# Fitting a nanobody to an acidic loop and hydrophobic helices

How does one binder satisfy both charged and oily surfaces? This site, on a bacterial SPW repeat-containing integral membrane domain-containing protein, places acidic residues beside helices bearing threonine, leucine and phenylalanine. Carboxylates need polar partners when they lose their water, while hydrocarbon needs a close-fitting cover.

Target sequence: MEKPINRFVHGIIDYKYAAIVSAAPELAGFKDQEETATTLCRVMGSGALLYSVFTRYELGLFRVMPFKTHLMIDLAANALAVTAPWLFGFAHNQRARNTFLGAGLMGLTVALLTQTEEMGESPS

Starting nanobody: DVQLVESGGGLVQPGGSLRLSCAASGFEFSAYRLSWFRQAPGKEREFIGAISRSKSTIYYAVSEKGRFTISRDNSKNTLYLQMNSLRPEDTAVYYCAARPPFAIGSGEEGYQYWGQGTLVTVSS

Computed backbone of the complex, before any changes:
């Protein structure tokens, strides 16, 4: 069975992830409670946006980074996100912890269920 | 030249109240998350609660059940612990501690500075 997420759909998820994670401290209500977690969300969202723009896929703008490399970064970053509440000592805050667990596990799942096929043609 | 100095400990009767202070010097107090710990005779040191830089997050160990209130005054570089309805099991040495942003560790290992402690004895 082929993996259910193609490169195009993955790109849609990336930009939604970047927007949602960037706003997560306000949406989940931990912005003023957990300064470290808030900063991490901003970095994660900005980083996701940045490398999505440079990825060689349909929704990429500059298309210089291979899609497989993008998926490797997804796996590493989201694995780190899952561990961040305990690594940085905010696991006691249920809102912040659950946000990082939810975003990280969702990102790992999406990355593992995404087809690894590179763009077969030059975008020119 | 970094100091955290606890004061306000002493002998108090059950049901009584006590206010501990922790005076800080030698570091940027307003940039740190601050916490209270205590260590009863023959027991391991236990977390009481913490307060964020913005004073908007106060975390308490479940065992204290709302009897304690943590506050901070950044203009005086002082952390406070108001203890009410004291019980003999609250007898311990009370410590303040400071945790920098992005410190690694889920427990005591994330705290950079510690006070020497102040003894609280709750007895008839």
């Amino acid at each position: 069975m082929e993996k259910p997420i193609n490169r195009f759909v993955h790109g849609i998820i990336d930009y939604k992830y970047a927007a949602i994670v960037s706003a997560a401290p306000e949406l989940a209500g931990f912005k003023d409670q957990e300064e470290t977690a808030t900063t991490l969300c901003r970095v994660m969202g900005s980083g996701a946006l940045l490398y999505s723009v440079f990825t060689r896929y349909e929704l990429g703008l500059f298309r210089v980074m291979p899609f497989k490399t993008h998926l490797m970064i997804d796996l590493a970053a989201n694995a780190l996100a899952v561990t961040a509440p305990w690594l940085f000592g905010f696991a006691h805050n249920q809102r912040a912890r659950n946000t990082f667990l939810g975003a990280g596990l969702m990102g790992l799942t999406v990355a593992l269920l995404t087809q690894t096929e590179e763009m077969g043609e030059s975008p020119s | 030249d970094v100091q955290l100095v606890e004061s306000g400990g002493g002998l108090v009767q059950p049901g009584g109240s006590l206010r501990l202070s922790c005076a800080a010097s030698g570091f940027e107090f307003s940039a740190y998350r601050l916490s209270w710990f205590r260590q009863a005779p023959g027991k391991e040191r236990e977390f009481i609660g913490a307060i964020s830089r913005s004073k908007s997050t106060i975390y308490y160990a479940v065992s204290e059940k709302g009897r304690f209130t943590i506050s901070r005054d950044n203009s005086k570089n002082t952390l406070y612990l108001q203890m009410n309805s004291l019980r003999p099991e609250d007898t311990a040495v009370y410590y303040c501690a400071a945790r920098p942003p992005f410190a690694i560790g889920s427990g005591e290992e994330g705290y950079q500075y510690w006070g020497q402690g102040t003894l609280v004895t709750v007895s008839s």

All structures and outcomes here are predictions, with no binding measurements behind them. Each round is compared with the parent sequence, the best design so far. Numbering is sequential along each chain, and substitutions are always in the nanobody, whose binding loops are CDR1, CDR2 and CDR3.

## Round 1: P101→L

Q: What's the predicted binding verdict on P101→L?

A: Favorable: stronger binding. In CDR3, proline only grazes target T36. Leucine rests against target E35, T36 and T39, and its backbone hydrogen-bonds to T36. That fuller coverage seems to outweigh losses elsewhere, including binder R33's salt bridge to target E34. This becomes the parent sequence.

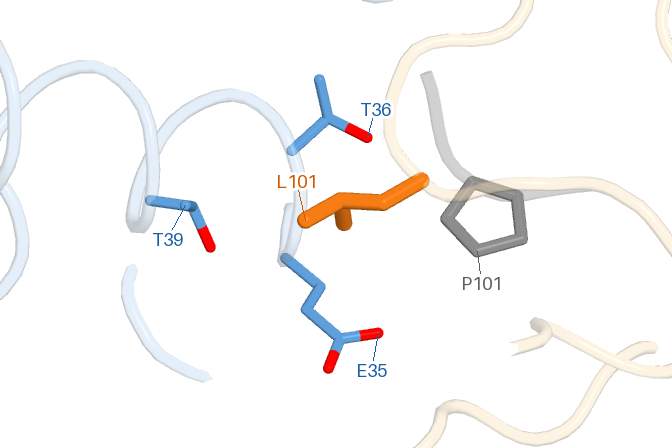
P101→L beside target E35, T36 and T39, with the old side chain gray, the new one orange and target residues blue. Only one of the repeated predictions is pictured each time, with dashes for its possible hydrogen bonds; the text goes by what most predictions agree on, which may be fewer bonds.

## Round 2: G110→A

Q: In the model, does G110→A tighten or loosen the complex?

A: Neither; it is about the same. Neither residue keeps a steady hold on the target from this CDR3 position, and glycine stays.

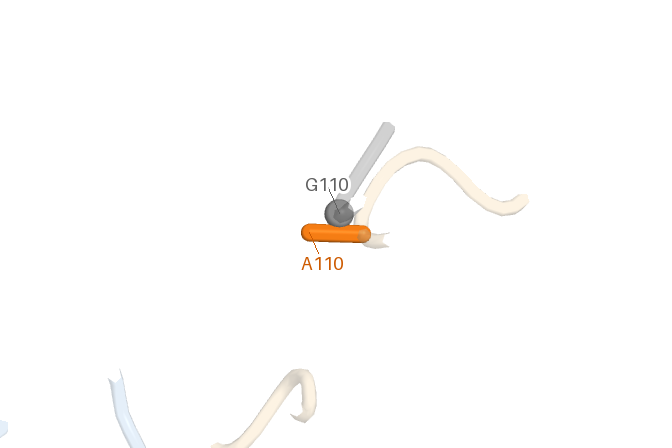
G110→A, with no target residue near enough to draw.

## Round 3: L34→M, I58→P and I104→R

Q: Do L34→M, I58→P and I104→R leave the target more firmly bound in the model?

A: No, less firmly. CDR3's I104 lies against target L87 and F88, an oily patch that charged arginine abandons. Binder position 34 in CDR1 makes no lasting contact either way, P58 in CDR2 just brushes target Q33, and the pose shifts. Arginine is the natural suspect, though this round cannot isolate it.

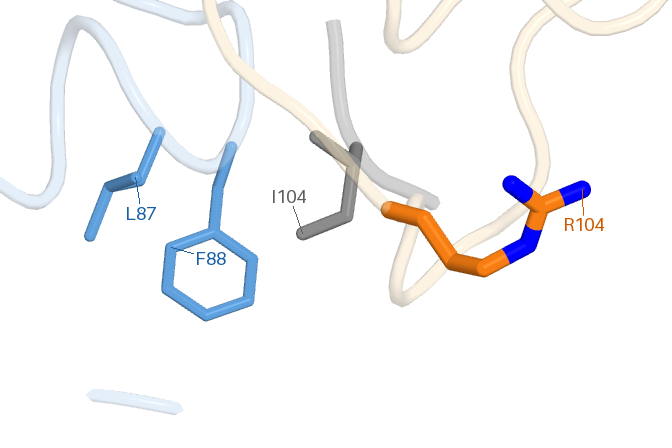
I104→R beside target L87 and F88.

## Round 4: L101→H

Q: Is the L101→H variant predicted to bind more strongly?

A: No, it appears to bind far more weakly. No reliable pose emerges. Polar, flat histidine is probably a poor replacement for leucine against target E35, T36 and T39.

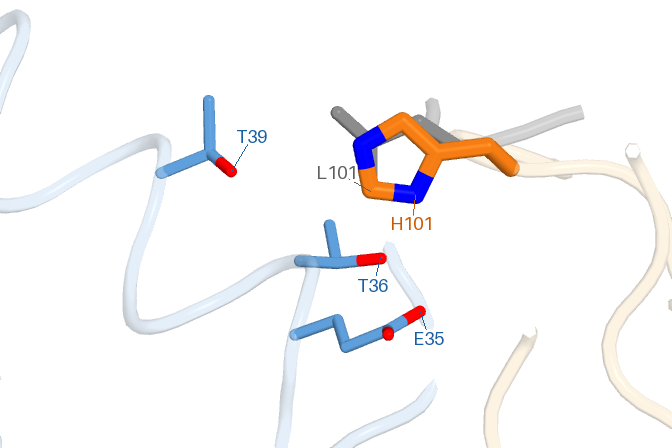
L101→H beside target E35, T36 and T39.

## Round 5: I58→P

Q: After I58→P alone, does predicted binding go down?

A: No, it rises sharply, giving a new parent sequence. Isoleucine has no stable contact and proline only skims target Q33, so direct contact explains little. Proline's rigid backbone may instead reshape CDR2.

Elsewhere, binder R33 regains its salt bridge to target E34 and bonds to the target's G89 backbone, while framework F47 meets target H92. Binder R53 loses its salt bridge to target E35, and binder L101 lets go of target T36. The result suggests that round 3 suffers from its other substitutions.

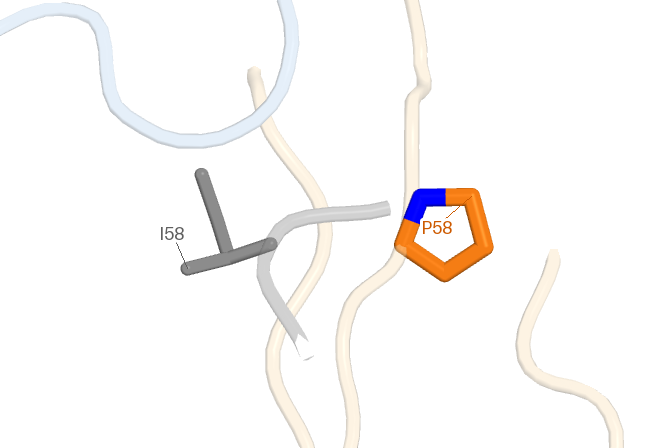
I58→P, with the old binder laid onto the new pose and no target residue near enough to draw.

## Round 6: F102→Y

Q: What's the computed verdict on F102→Y?

A: Unfavorable: much weaker binding. CDR3's F102 nestles among target T36, T39, L40 and F88. Tyrosine gains a hydrogen bond to T39 but loses L40 and F88, apparently a poor trade for hydrophobic packing.

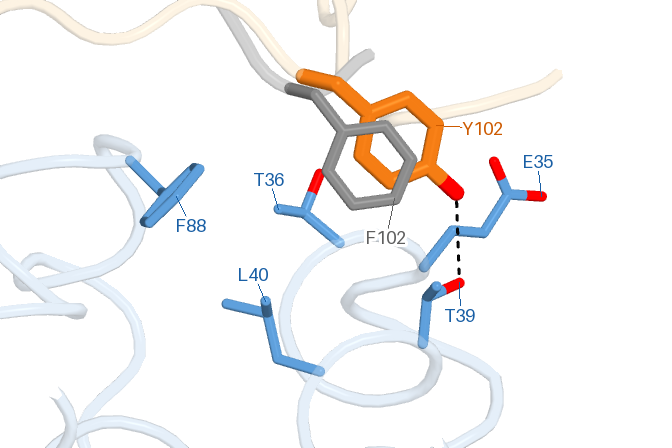
F102→Y among target E35, T36, T39, L40 and F88.

## Round 7: S52→R

Q: Does S52→R tighten or loosen the modelled complex?

A: It loosens it greatly. In CDR2, serine hydrogen-bonds to the target's D32 backbone and sits against its Q33. With arginine, the binder cannot be placed confidently. A positive charge looks attractive near acids, but this one may be too bulky.

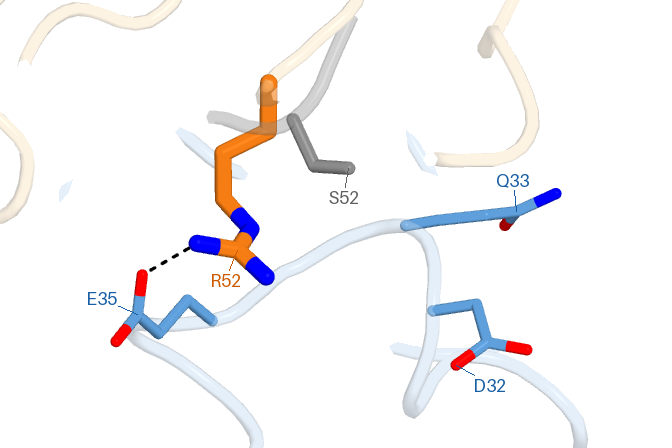
S52→R beside target D32, Q33 and E35.

## Round 8: S54→D, Y59→W and A103→P

Q: Are S54→D, Y59→W and A103→P expected to give a firmer hold?

A: No, a far weaker one, with no dependable pose. In the parent's CDR2, S54 hydrogen-bonds to target E35, and Y59 covers target Q33, E34, H92 and N93. CDR3's A103 grazes target L87 and F88. Charge repulsion from aspartate, tryptophan's bulk or proline's stiffness could each contribute.

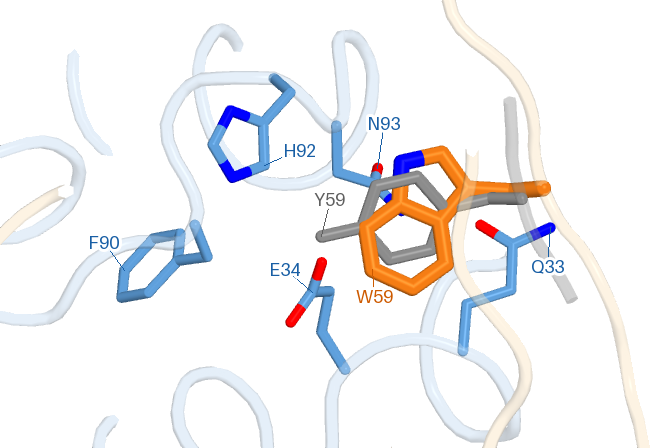
Y59→W beside target Q33, E34, F90, H92 and N93.

## Round 9: F102→I

Q: Is the F102→I variant predicted to bind more strongly?

A: No, much more weakly. Isoleucine contacts target L87 and F88 but gives up T36, T39 and L40. Hydrophobicity alone seems insufficient without phenylalanine's reach between the helices.

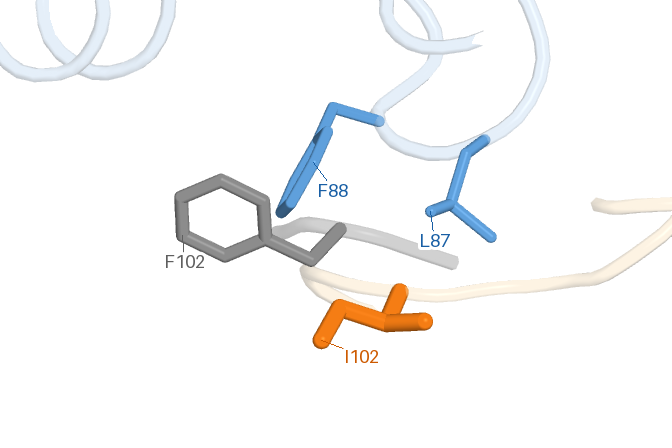
F102→I beside target L87 and F88, with the old binder laid onto the new pose.

## Round 10: Y59→V, R99→L and F102→W

Q: After Y59→V, R99→L and F102→W, does computed binding fall?

A: Yes, steeply, and the pose is uncertain. Valine removes a broad ring from the target's loops, leucine replaces a CDR3 arginine bonded to the target's F88 backbone, and tryptophan may overfill phenylalanine's space. Their effects cannot be separated.

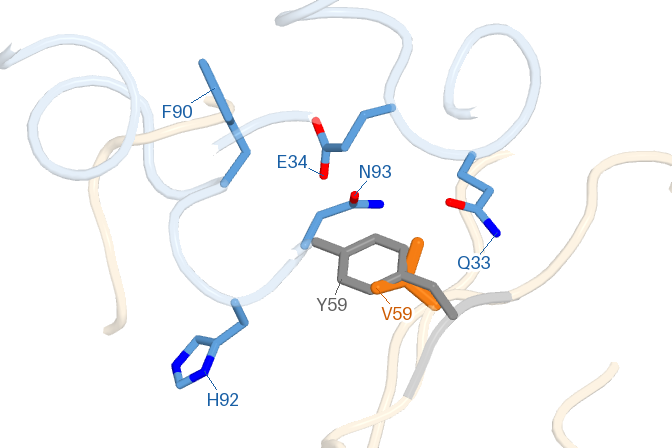
Y59→V beside target Q33, E34, F90, H92 and N93, with the variant laid onto the earlier pose.

## Round 11: S52→G

Q: What's the predicted verdict on S52→G?

A: Indifferent: no real change, so serine stays. Glycine drops the contacts with target D32 and Q33, but others rearrange and may compensate: binder T57 bonds to the D32 backbone, and binder R53 forms a salt bridge with target E35. Small size may matter more here than the hydroxyl.

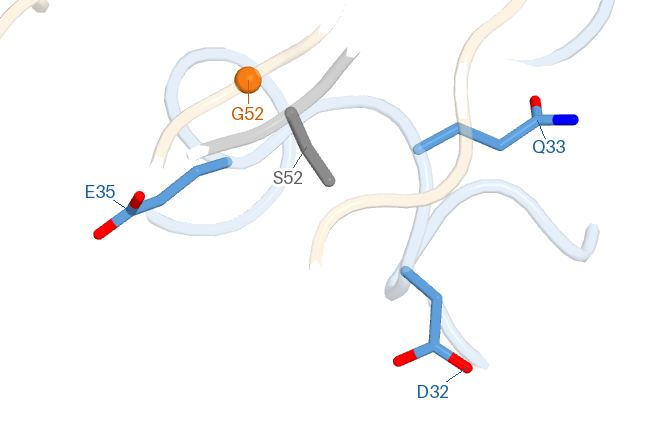
S52→G beside target D32, Q33 and E35.

## Round 12: R33→L, A103→S and G110→A

Q: In the model, do R33→L, A103→S and G110→A tighten or loosen the complex?

A: They tighten it, and all enter the parent sequence. In CDR1, leucine surrenders arginine's bonds to target E34 and G89, only brushing the target. Binder R99 now forms a salt bridge with E34, hydrogen-bonds to target T36 and leans on G89, apparently filling the vacancy.

Binder A110, idle in round 2, now meets target F88, while binder position 103 still only skims target L87 and F88. The credit belongs to the combination.

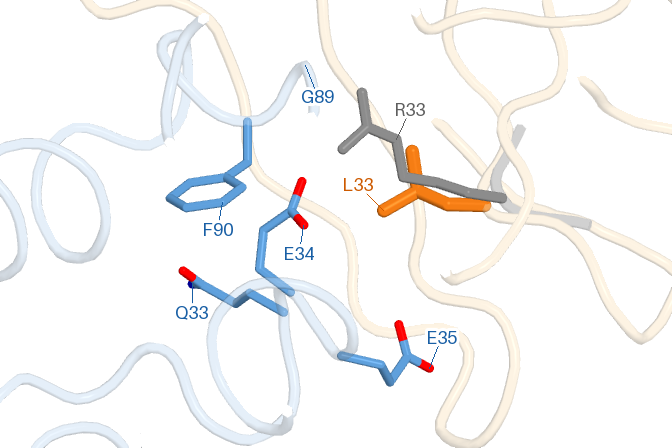
R33→L beside target Q33, E34, E35, G89 and F90.

## Round 13: E28→T, L33→R and A110→G

Q: Do E28→T, L33→R and A110→G leave the modelled target more firmly bound?

A: No, far less firmly. Binder R33 bonds to target E34, T36 and G89, while binder R99 loses its new contacts there, suggesting that the arginines compete. Glycine gives up alanine's contact with target F88, and CDR1 position 28 has no steady contact either way. No single cause is isolated.

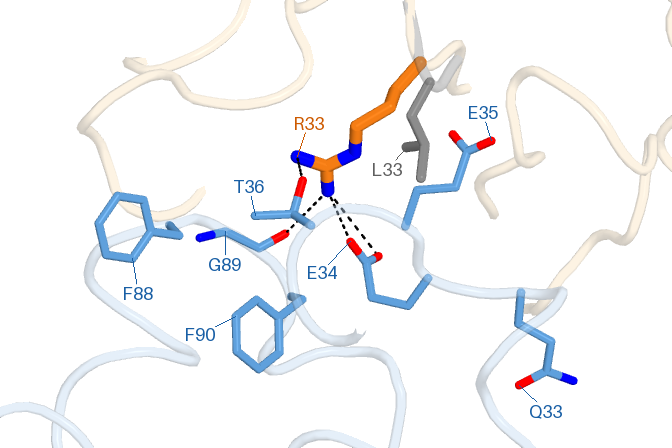
L33→R near target residues including E34, T36 and G89.

## Round 14: Y59→Q

Q: Is the Y59→Q variant predicted to bind more strongly?

A: No, far more weakly, without a trustworthy pose. Tyrosine lies across target Q33, E34 and N93 and hydrogen-bonds to E34. Glutamine can also donate hydrogen bonds, but probably cannot replace the ring's shape.

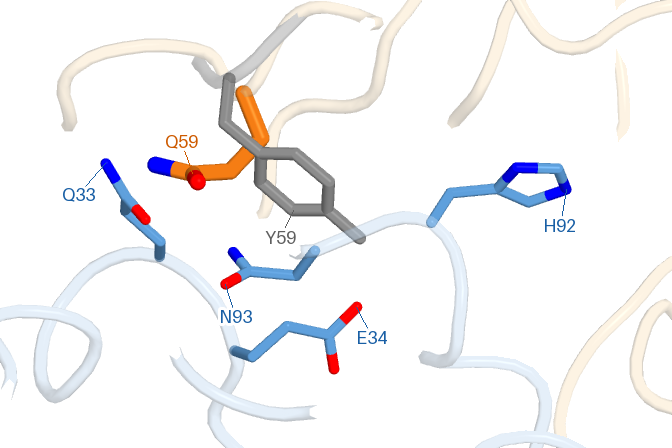
Y59→Q beside target Q33, E34, H92 and N93, with the variant laid onto the earlier pose.

## Round 15: L33→Q

Q: After L33→Q, does predicted binding go down?

A: Yes, it does. Where leucine makes only glancing contact, glutamine hydrogen-bonds to target E34 and T36, but binder Y59 stops packing against E34. The new bonds may not repay the cost of shedding water and disturbing a neighbor.

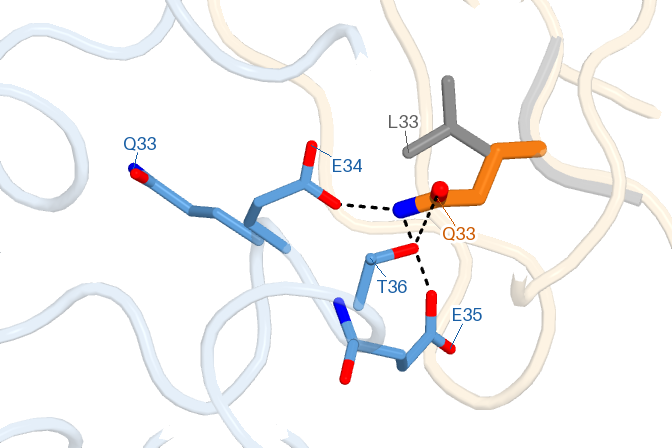
Binder L33→Q beside target Q33, E34, E35 and T36.

## Round 16: G105→N

Q: What's the computed verdict on G105→N?

A: Unfavorable: much weaker binding. CDR3's G105 makes a backbone-to-backbone hydrogen bond with target L87, whereas asparagine yields no convincing pose. That close approach may leave no room for its side chain.

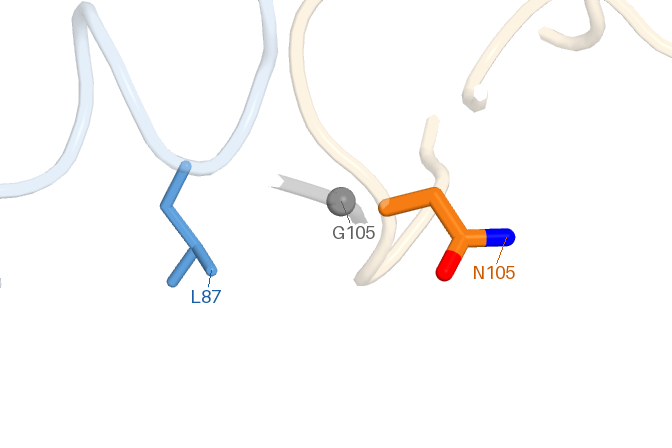
G105→N beside target L87.

## Round 17: G105→Q

Q: Does G105→Q tighten or loosen the modelled complex?

A: It loosens it greatly, again leaving the pose unresolved. The longer amide also fails, suggesting that the bond to target L87 depends on glycine's size or backbone freedom.

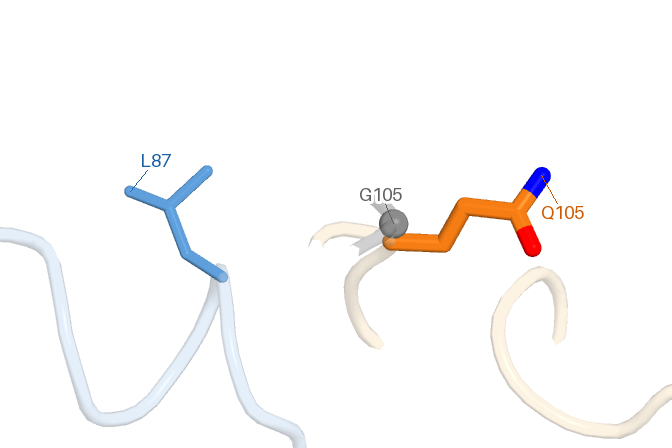
G105→Q beside target L87.

## What this target wants

The best design comes from round 12 and is predicted to bind far better than the start. It carries R33→L, I58→P, P101→L, A103→S and G110→A.

Final sequence: DVQLVESGGGLVQPGGSLRLSCAASGFEFSAYLLSWFRQAPGKEREFIGAISRSKSTPYYAVSEKGRFTISRDNSKNTLYLQMNSLRPEDTAVYYCAARPLFSIGSGEEAYQYWGQGTLVTVSS

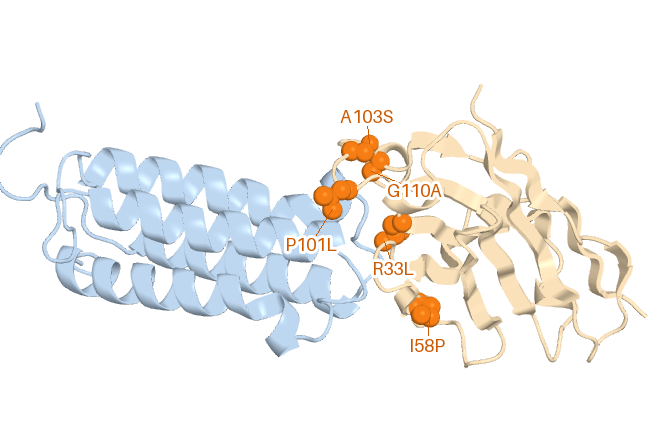
The final complex, with the target pale blue, the binder pale orange and side chains that differ from the start as orange spheres.

The predictions favor a hydrophobic CDR3 shaped to the helices: leucine at 101 against target E35 and T36, phenylalanine at 102 reaching target L40 and F88, and probably isoleucine at 104 over target L87 and F88. Glycine at 105 suits the close backbone approach.

Along the target's loops, they favor a binder with a small residue at 52, proline at 58 and tyrosine at 59, with S54 retained beside target E35. Binder R99 partners target E34 in the best combination, which includes leucine at 33, serine at 103 and alanine at 110.

They disfavor histidine at binder position 101, reshaping the rings at 59 or 102, adding bulk at 52 or 105, replacing leucine at 33 with a polar residue, and probably charge at 104. On this surface, an extra hydrogen bond appears a poor bargain when it costs good packing.